The target is the bacterial addiction module toxin RelE: MKYKIEITEDVKTDLSWFKAQERKEILTGIKEQLLHEPMKETRNRKKLRDNSVAPWELRLGKYRIFYQVDNDIVTVVVISVGMKKHNILYIRGKEIKI

The starting design is a 91-residue minibinder: MSAKEQLKELFKQLKELEKKDPKVKKFMKRFKGFDPYAFLIQLALSVDGDDDAVDNAAKYAEKHLPKKAASLIKEMLNIMFNVDDDDLIPD

The two are predicted to dock like this:
């Protein structure tokens, strides 16, 4: 089953904080990892405990993609995009604790 | 002209073509064609292919749109995904 992938307005802004090549890598990785079985836990896809960001996390190297899944409309909604630097999560340059 | 201003100008030209061509109108509607950033991101996320998301998006636009509209979209994709420009970083 192939999912539709959509973004929030926040992701538009989040991506502007990355270099052009990084944005391309992030979008390509989102497609490769989330089109199929986005709610199957793997090394890269993790269900998160309650937090202020999202119920799911995709790990693409240093990048972190936070998303939710609406199975009723077979859609992945990407909520936030950040990166880890020295094991600290940054979204738009701001440290975020999950 | 900054990358942000270049994207806005190219998108304005694309919106003018949308007014004249039903194929462009349908394409823009499918991919959130009221905002240039959301449009390019949604296009890149929605199109299948064997290459990276951006190259697949460019090929899809060439296949489904008149050359002028496709050329505008390809230039916008290049600015957003292939050219580093600090102007795209929020103030």
């Amino acid at each position: 089953m192939k999912y539709k992938i959509e973004i929030t307005e926040d992701v538009k802004t989040d991506l502007s904080w990355f270099k052009a090549q990084e944005r391309k890598e992030i979008l390509t990785g989102i497609k490769e990892q989330l089109l199929h079985e986005p709610m199957k836990e793997t090394r890269n896809r993790k269900k998160l405990r309650d937090n202020s960001v999202a119920p799911w996390e995709l790990r693409l190297g240093k990048y972190r993609i936070f998303y939710q899944v609406d199975n009723d409309i077979v859609t992945v909604v990407v909520i936030s995009v950040g990166m880890k630097k020295h094991n600290i999560l940054y979204i738009r340059g701001k440290e975020i604790k999950i | 002209m900054s990358a942000k201003e270049q994207l806005k100008e190219l998108f304005k030209q694309l919106k003018e073509l949308e007014k004249k061509d039903p194929k462009v109108k349908k394409f823009m509607k499918r991919f959130k064609g009221f905002d240039p950033y959301a449009f390019l991101i949604q296009l890149a996320l929605s199109v299948d292919g064997d290459d990276d998301a951006v190259d697949n998006a460019a090929k899809y636009a060439e296949k489904h749109l008149p050359k002028k509209a496709a050329s505008l979209i390809k230039e916008m994709l290049n600015i957003m995904f292939n050219v580093d420009d600090d102007d795209l970083i929020p103030d």

The site on RelE combines a strand, Ile5 to Ile7, with neighbouring helices. The target's Ile5, Ile7, Leu15, Leu27 and Ile30 offer nonpolar surface, while its Lys2, Glu6, Glu9, Lys12, Lys19, Arg23, Lys24 and Lys31 supply charges. All structures and binding outcomes here are computed predictions, not measurements.

Each round edits the current lead, the best binder so far, and is judged against it. Edits carry forward only when they produce a new lead.

## Round 1: Positions 41 and 56

Is Ile41→Val/Asn56→Asp expected to keep, gain or lose binding? It is likely to keep it, so the starting design stays. Val41 holds on to the target's Ile7 and Leu27 but no longer reaches Lys12 or Leu15. Binder position 56 goes from grazing the target's Lys31 to forming a salt bridge with it, which may offset the lost packing.

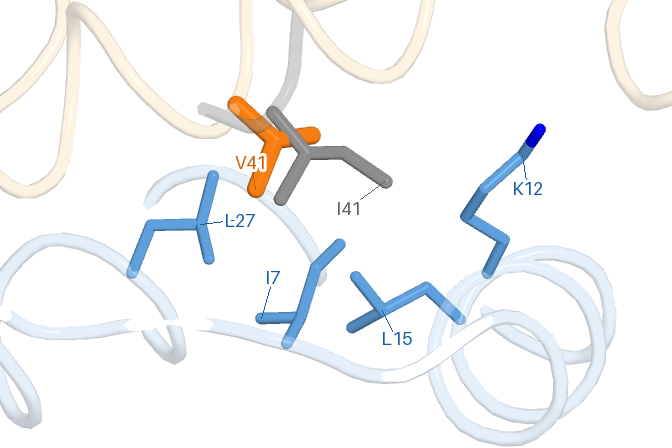
Ile41→Val, with the old side chain in gray, the new one in orange and target residues Ile7, Lys12, Leu15 and Leu27 in blue. These views use one predicted model apiece and draw its polar contacts as dashes; some don't hold up in repeat predictions, and the text doesn't count them.

## Round 2: Positions 45 and 88

Does Leu45→Lys/Leu88→Gly weaken or strengthen predicted binding? It weakens it greatly, and the variant cannot be placed reliably on RelE. Leu45, in the binder's third helix, rests against the target's Ile5, Leu27 and Ile30, whereas binder Leu88 hardly meets RelE. A charge in that nonpolar patch is the likelier cause, though the edits are not separated.

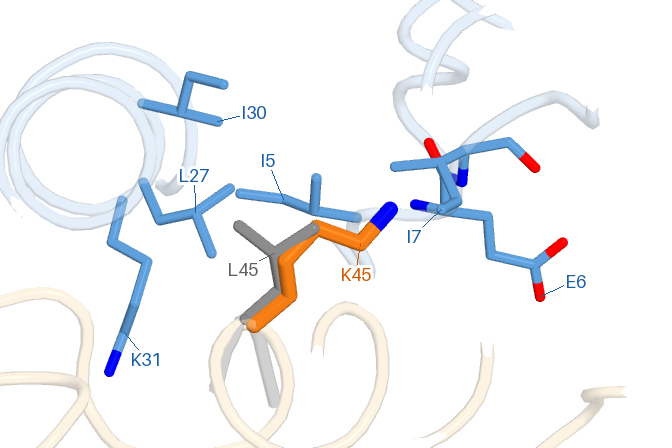
Leu45→Lys laid onto the earlier pose, with target residues Ile5, Leu27 and Ile30.

## Round 3: Position 82

What is the binding consequence of Asn82→Asp? Predicted binding is reduced. This residue in the binder's fifth helix trades a hydrogen bond to the target's Lys24 for a salt bridge. Elsewhere, binder Asp35 comes close to the like-charged target Glu9, which may count against it, but the local contact does not explain the loss.

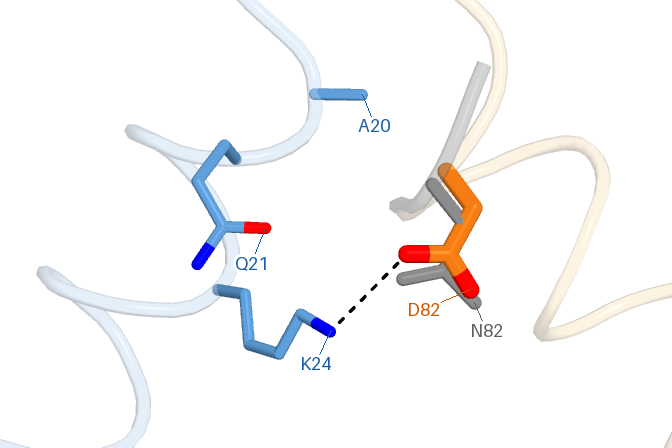
Asn82→Asp beside target residues Ala20, Gln21 and Lys24.

## Round 4: Positions 35 and 84

Should we expect Asp35→Asn/Asp84→Ala to keep, gain or lose binding? It is likely to keep it, leaving the lead unchanged. Both binder positions lie in loops: Asn35 gives up a salt bridge to the target's Lys12, and Ala84 exchanges contacts with target Lys19 and Ala20 for a backbone hydrogen bond to Arg23. Binder Asp85 takes over the contacts that position 84 leaves, perhaps cushioning the change.

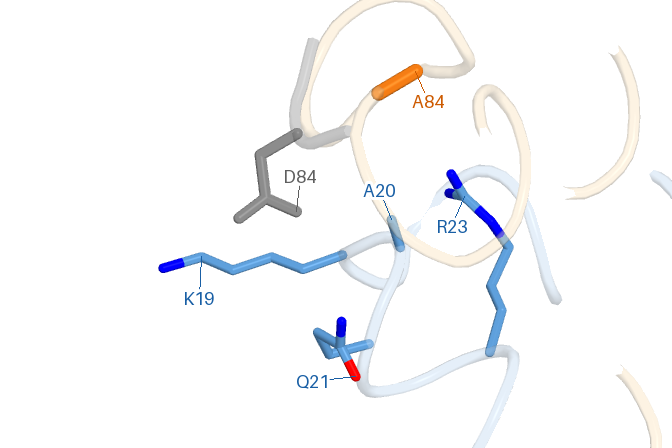
Asp84→Ala beside target residues Lys19, Ala20 and Arg23.

## Round 5: Positions 41 and 53

Does Ile41→Thr/Ala53→Leu weaken or strengthen binding? It is predicted to strengthen it, and the variant becomes the current lead. Thr41 retains the target's Ile7 and Leu27 while releasing Lys12 and Leu15. Leu53, in the binder's fourth helix, stays against target Leu27 but leaves Thr28.

Binder Leu45 now also reaches the target's Lys31, and binder Asp52 forms a salt bridge with target Lys24. The larger leucine may seat the helices better, but neither edit can take the credit alone.

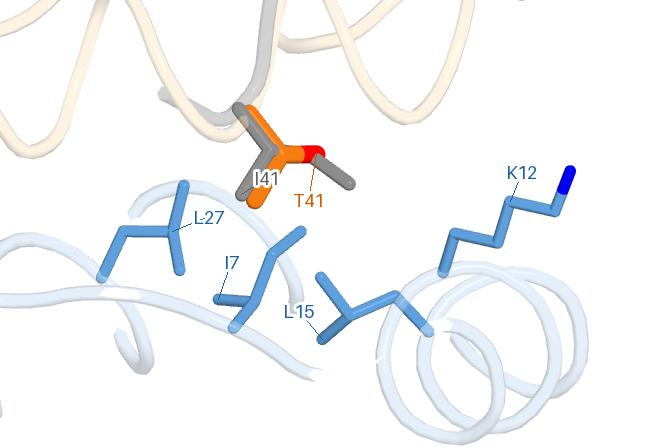
Ile41→Thr among target residues Ile7, Lys12, Leu15 and Leu27.

## Round 6: Position 45

What does Leu45→Ile mean for binding? Modelled binding falls. Isoleucine still meets the target's Ile5, Ile30 and Lys31 but misses Leu27. The two side chains are equal in size and both nonpolar, so shape probably matters: isoleucine branches closer to the backbone.

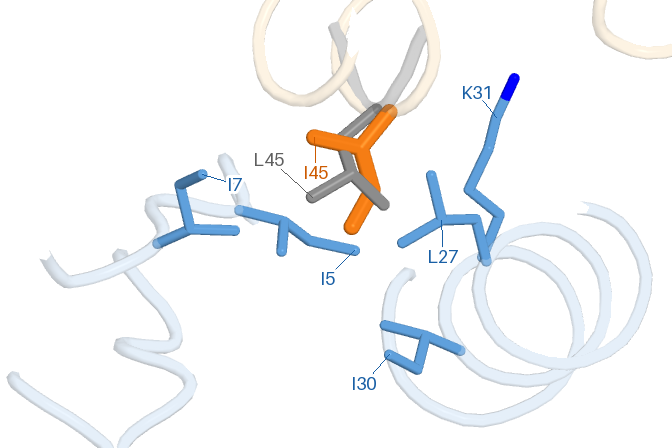
Leu45→Ile among target residues Ile5, Leu27, Ile30 and Lys31.

## Round 7: Positions 81 and 84

Is Phe81→His/Asp84→Asn likely to keep, gain or lose binding? It is expected to lose a great deal. Phe81, in the binder's fifth helix, lies against the target's Arg23, Lys24 and Leu27, while binder Asp84 hydrogen-bonds to the target backbone at Ala20 and Gln21. Both replacements make only glancing contact. Smaller, more polar histidine probably suits the target's leucine and the carbon stems of its basic residues poorly, though Asn84 may contribute.

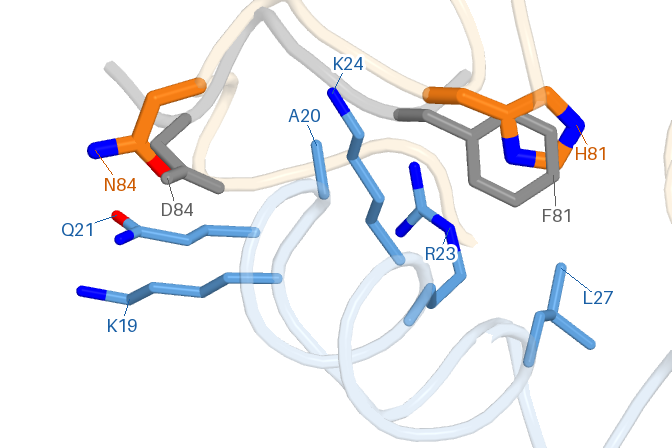
Phe81→His/Asp84→Asn with target residues Lys19, Ala20, Arg23, Lys24 and Leu27.

## Round 8: Positions 81 and 84 again

Does Phe81→Val/Asp84→Met weaken or strengthen predicted binding? It weakens it severely, leaving no dependable model of the complex. Valine lacks the ring that covers the target's Arg23, Lys24 and Leu27, and methionine cannot reproduce aspartate's hydrogen bonding. Since round 4 tolerates the removal of Asp84, suspicion falls mainly on binder position 81.

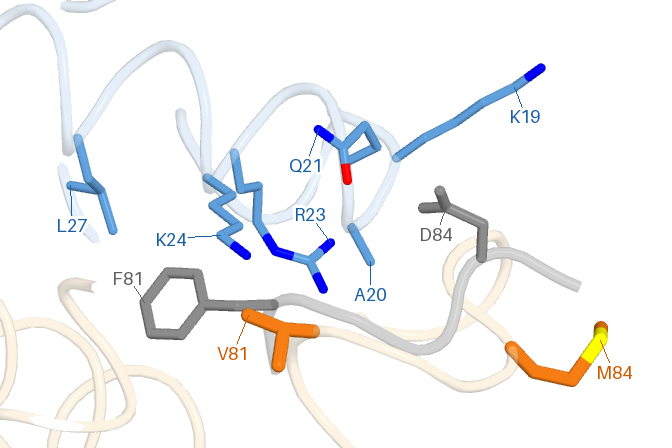
Phe81→Val/Asp84→Met with target residues Lys19, Ala20, Arg23, Lys24 and Leu27.

## Round 9: Position 34

How does Phe34→Met affect binding? Predicted binding drops sharply. In a binder loop, Phe34 leans on the target's Glu9, but methionine finds no lasting partner. Binder Asp35 ends up near that glutamate, and binder Leu45 loses target Ile30. The ring may hold the loop in a shape that keeps the acids apart.

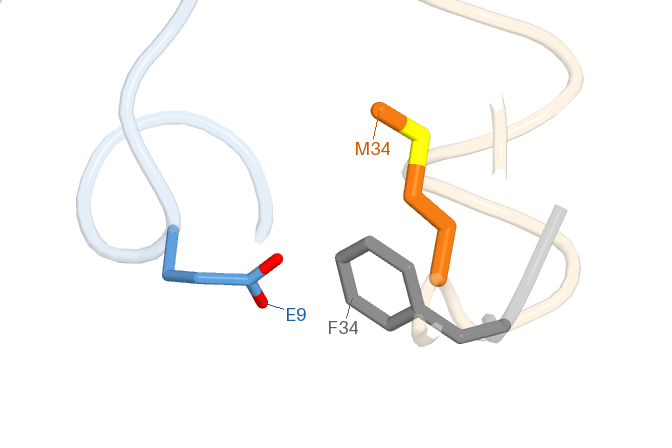
Phe34→Met beside target residue Glu9.

## Round 10: Positions 32 and 45

Would Lys32→Arg/Leu45→Asp keep, gain or lose binding? A large loss is predicted, with no trustworthy placement of the binder. Arginine preserves the charge with which binder Lys32 pairs with target Glu6. Aspartate is the more drastic edit, since burying its charge against the target's Ile5, Leu27 and Ile30 would probably be costly.

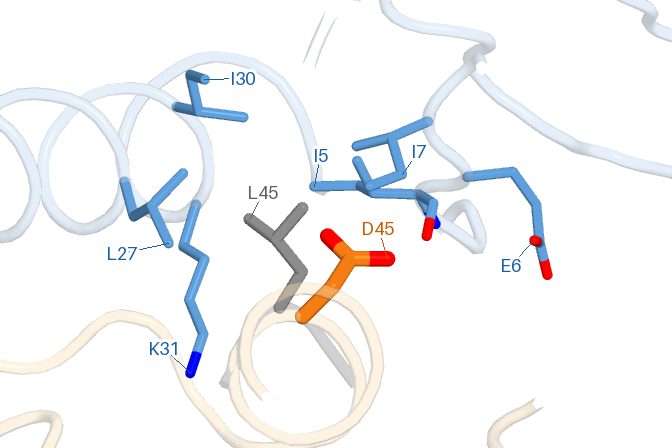
Leu45→Asp laid onto the earlier pose, with target residues Ile5, Leu27 and Ile30.

## Round 11: Positions 45 and 53

Does Leu45→Phe/Leu53→Phe weaken or strengthen binding? It is computed to weaken it greatly. Phe45 keeps leucine's partners, and Phe53 adds the target's Lys24 and Thr28 to Leu27. However, binder Asn82 loses its hydrogen bond to target Lys24, and binder Asp35 approaches target Glu9. The bulky rings may gain local contact at the expense of overall fit.

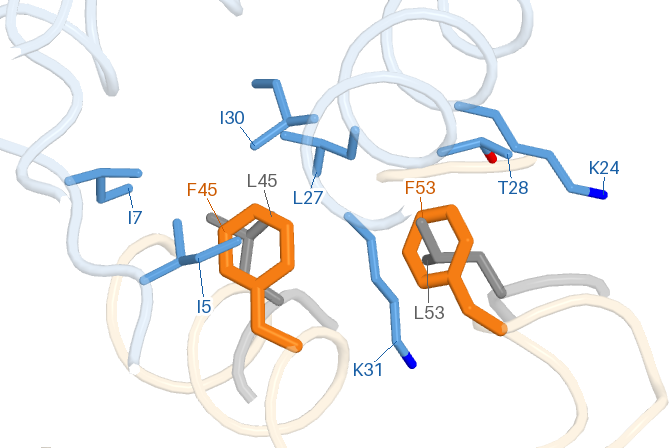
Leu45→Phe/Leu53→Phe with target residues Ile5, Lys24, Leu27, Thr28 and Ile30.

## Round 12: Position 80

What is the binding consequence of Met80→Trp? Predicted binding is enhanced, and the edit joins the current lead. Met80, in the binder's fifth helix, contacts only the target's Arg23, through packing and a backbone hydrogen bond. Tryptophan preserves both and extends to target Leu15 and Ser16. Its broad ring appears to cover surface that methionine leaves open.

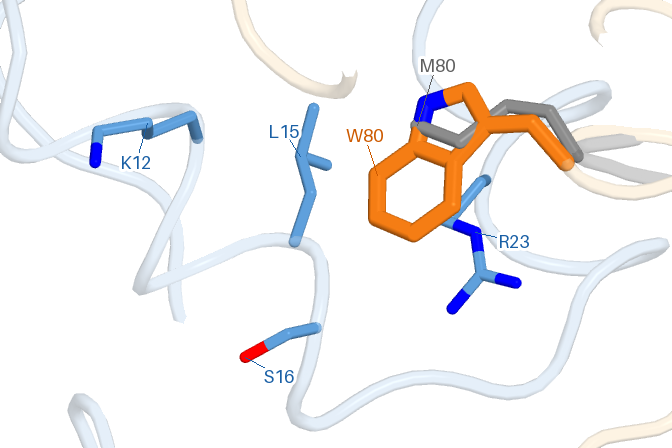
Met80→Trp among target residues Leu15, Ser16 and Arg23.

## Round 13: Positions 53 and 83

Is Leu53→Ala/Val83→Thr expected to keep, gain or lose binding? It is likely to lose binding. Leu53 sits against the target's Lys24 and Leu27, whereas alanine only brushes target Thr28 and Lys31. Binder position 83 makes little contact in either form, so lost leucine packing is the more plausible explanation, consistent with round 5.

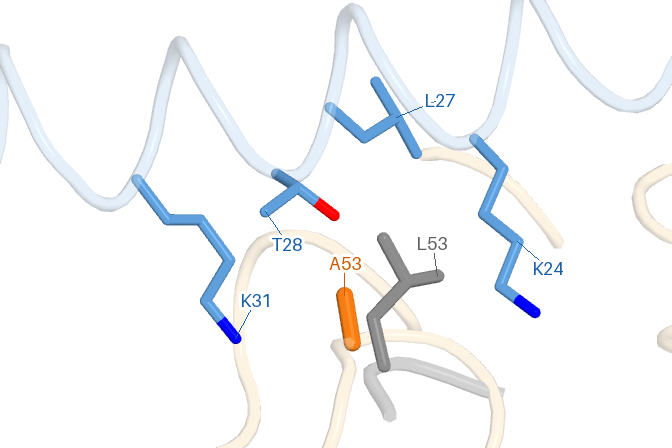
Leu53→Ala with target residues Lys24, Leu27, Thr28 and Lys31.

## Round 14: Positions 38 and 81

Does Ala38→Asn/Phe81→Leu weaken or strengthen predicted binding? It weakens it. Asn38, in the binder's third helix, keeps the target's Lys12 and adds contact with Ile7 and a hydrogen bond to Glu9. Leu81 retains phenylalanine's partners, but binder Trp80 loses target Ser16. Leucine may fill the space less well than a flat ring, although either edit could be responsible.

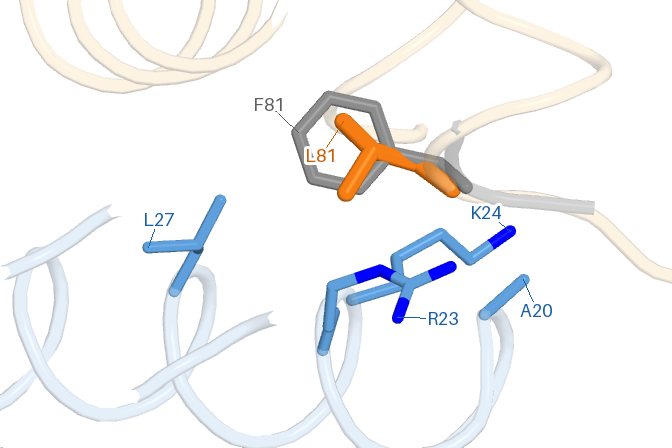
Phe81→Leu among target residues Arg23, Lys24 and Leu27.

## Round 15: Positions 52 and 86

What does Asp52→Glu/Asp86→Pro mean for binding? Modelled binding improves, and both loop edits pass into the current lead. Glu52 gives up the salt bridge to the target's Lys24, and binder position 86 has no stable contact before or after, so their own contacts do not explain the gain. Elsewhere, binder Val54 meets target Lys24, and binder Pro90 settles on target Lys12 and Thr13. Proline's rigidity might help arrange the binder's tail.

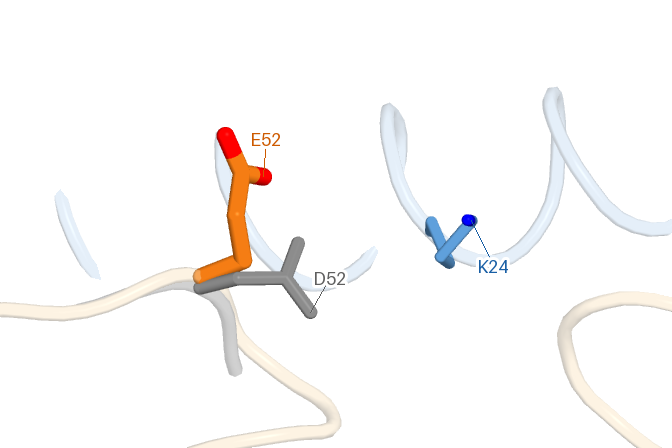
Asp52→Glu beside target residue Lys24.

## Round 16: Positions 38 and 81 again

Should Ala38→Tyr/Phe81→Met keep, gain or lose binding? It is predicted to lose binding. Tyr38 packs against the target's Ile7 and hydrogen-bonds to its backbone, where alanine scarcely reaches. Met81 retains target Lys24 and Leu27 but drops Arg23. This again suggests a preference for phenylalanine, though the bulk of tyrosine may also disturb the fit.

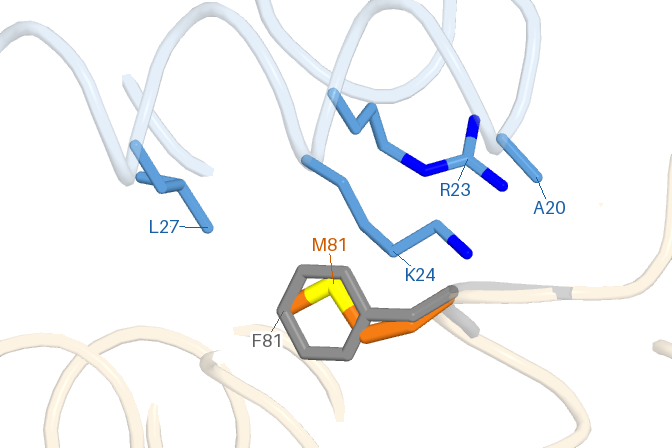
Phe81→Met among target residues Arg23, Lys24 and Leu27.

## Round 17: Position 48

Does Asp48→Glu weaken or strengthen binding? Neither: predicted binding is steady, and the lead keeps aspartate. Both acids form a salt bridge with the target's Lys2, and glutamate also lies against it. With both partners in loops, the extra length is probably easy to accommodate.

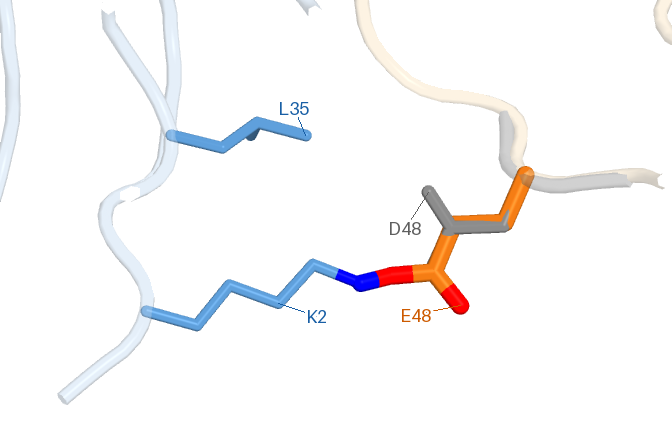
Asp48→Glu with target residues Lys2 and Leu35.

## Round 18: Positions 34 and 80

How does Phe34→His/Trp80→Glu affect binding? Predicted binding is greatly reduced. His34 only skims the target's Glu9, where phenylalanine packs. Glu80 gains a salt bridge with target Arg23 but abandons Leu15 and Ser16. Rounds 9 and 12 suggest that both original rings matter, and the new charge pair apparently cannot make up for them.

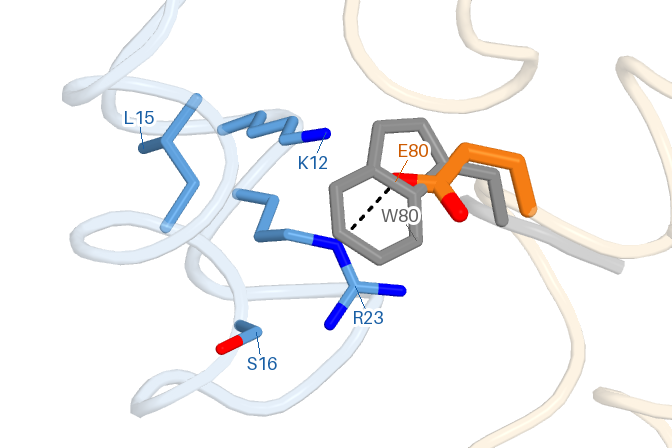
Trp80→Glu among target residues Leu15, Ser16 and Arg23.

## The resulting design

The best design is the lead from round 15, carrying Ile41→Thr/Asp52→Glu/Ala53→Leu/Met80→Trp/Asp86→Pro. It is predicted to bind far better than the starting design.

Its sequence is: MSAKEQLKELFKQLKELEKKDPKVKKFMKRFKGFDPYAFLTQLALSVDGDDELVDNAAKYAEKHLPKKAASLIKEMLNIWFNVDDPDLIPD

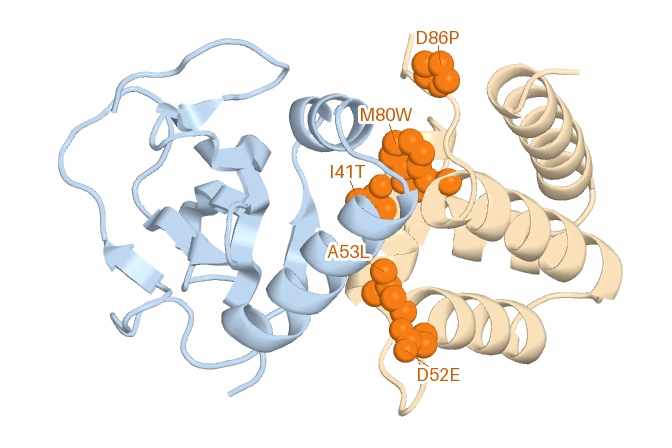
The whole final complex, with the target in pale blue, the binder in pale orange and side chains that differ from the start as orange spheres.

## What RelE wants from a binder

The predictions favor closely fitted nonpolar side chains around the target's Leu27: leucine at binder positions 45 and 53, and phenylalanine at 81. They also favor tryptophan at 80, reaching target Leu15 and Ser16, and phenylalanine at 34, beside target Glu9. Single edits support the choices at 34, 45 and 80, while those at 53 and 81 rest on paired edits.

Around this core, the predictions prefer neutral asparagine to aspartate at binder position 82 and accept either acid at 48. Thr41, Glu52 and Pro86 belong to the best binder, but their separate contributions are unknown.

The changes to avoid are charge, altered branching or, probably, extra bulk at position 45, and replacement of the favored rings at 34, 80 and 81. On this lysine-rich site an added salt bridge does not by itself promise better predicted binding, so preserve the packing first.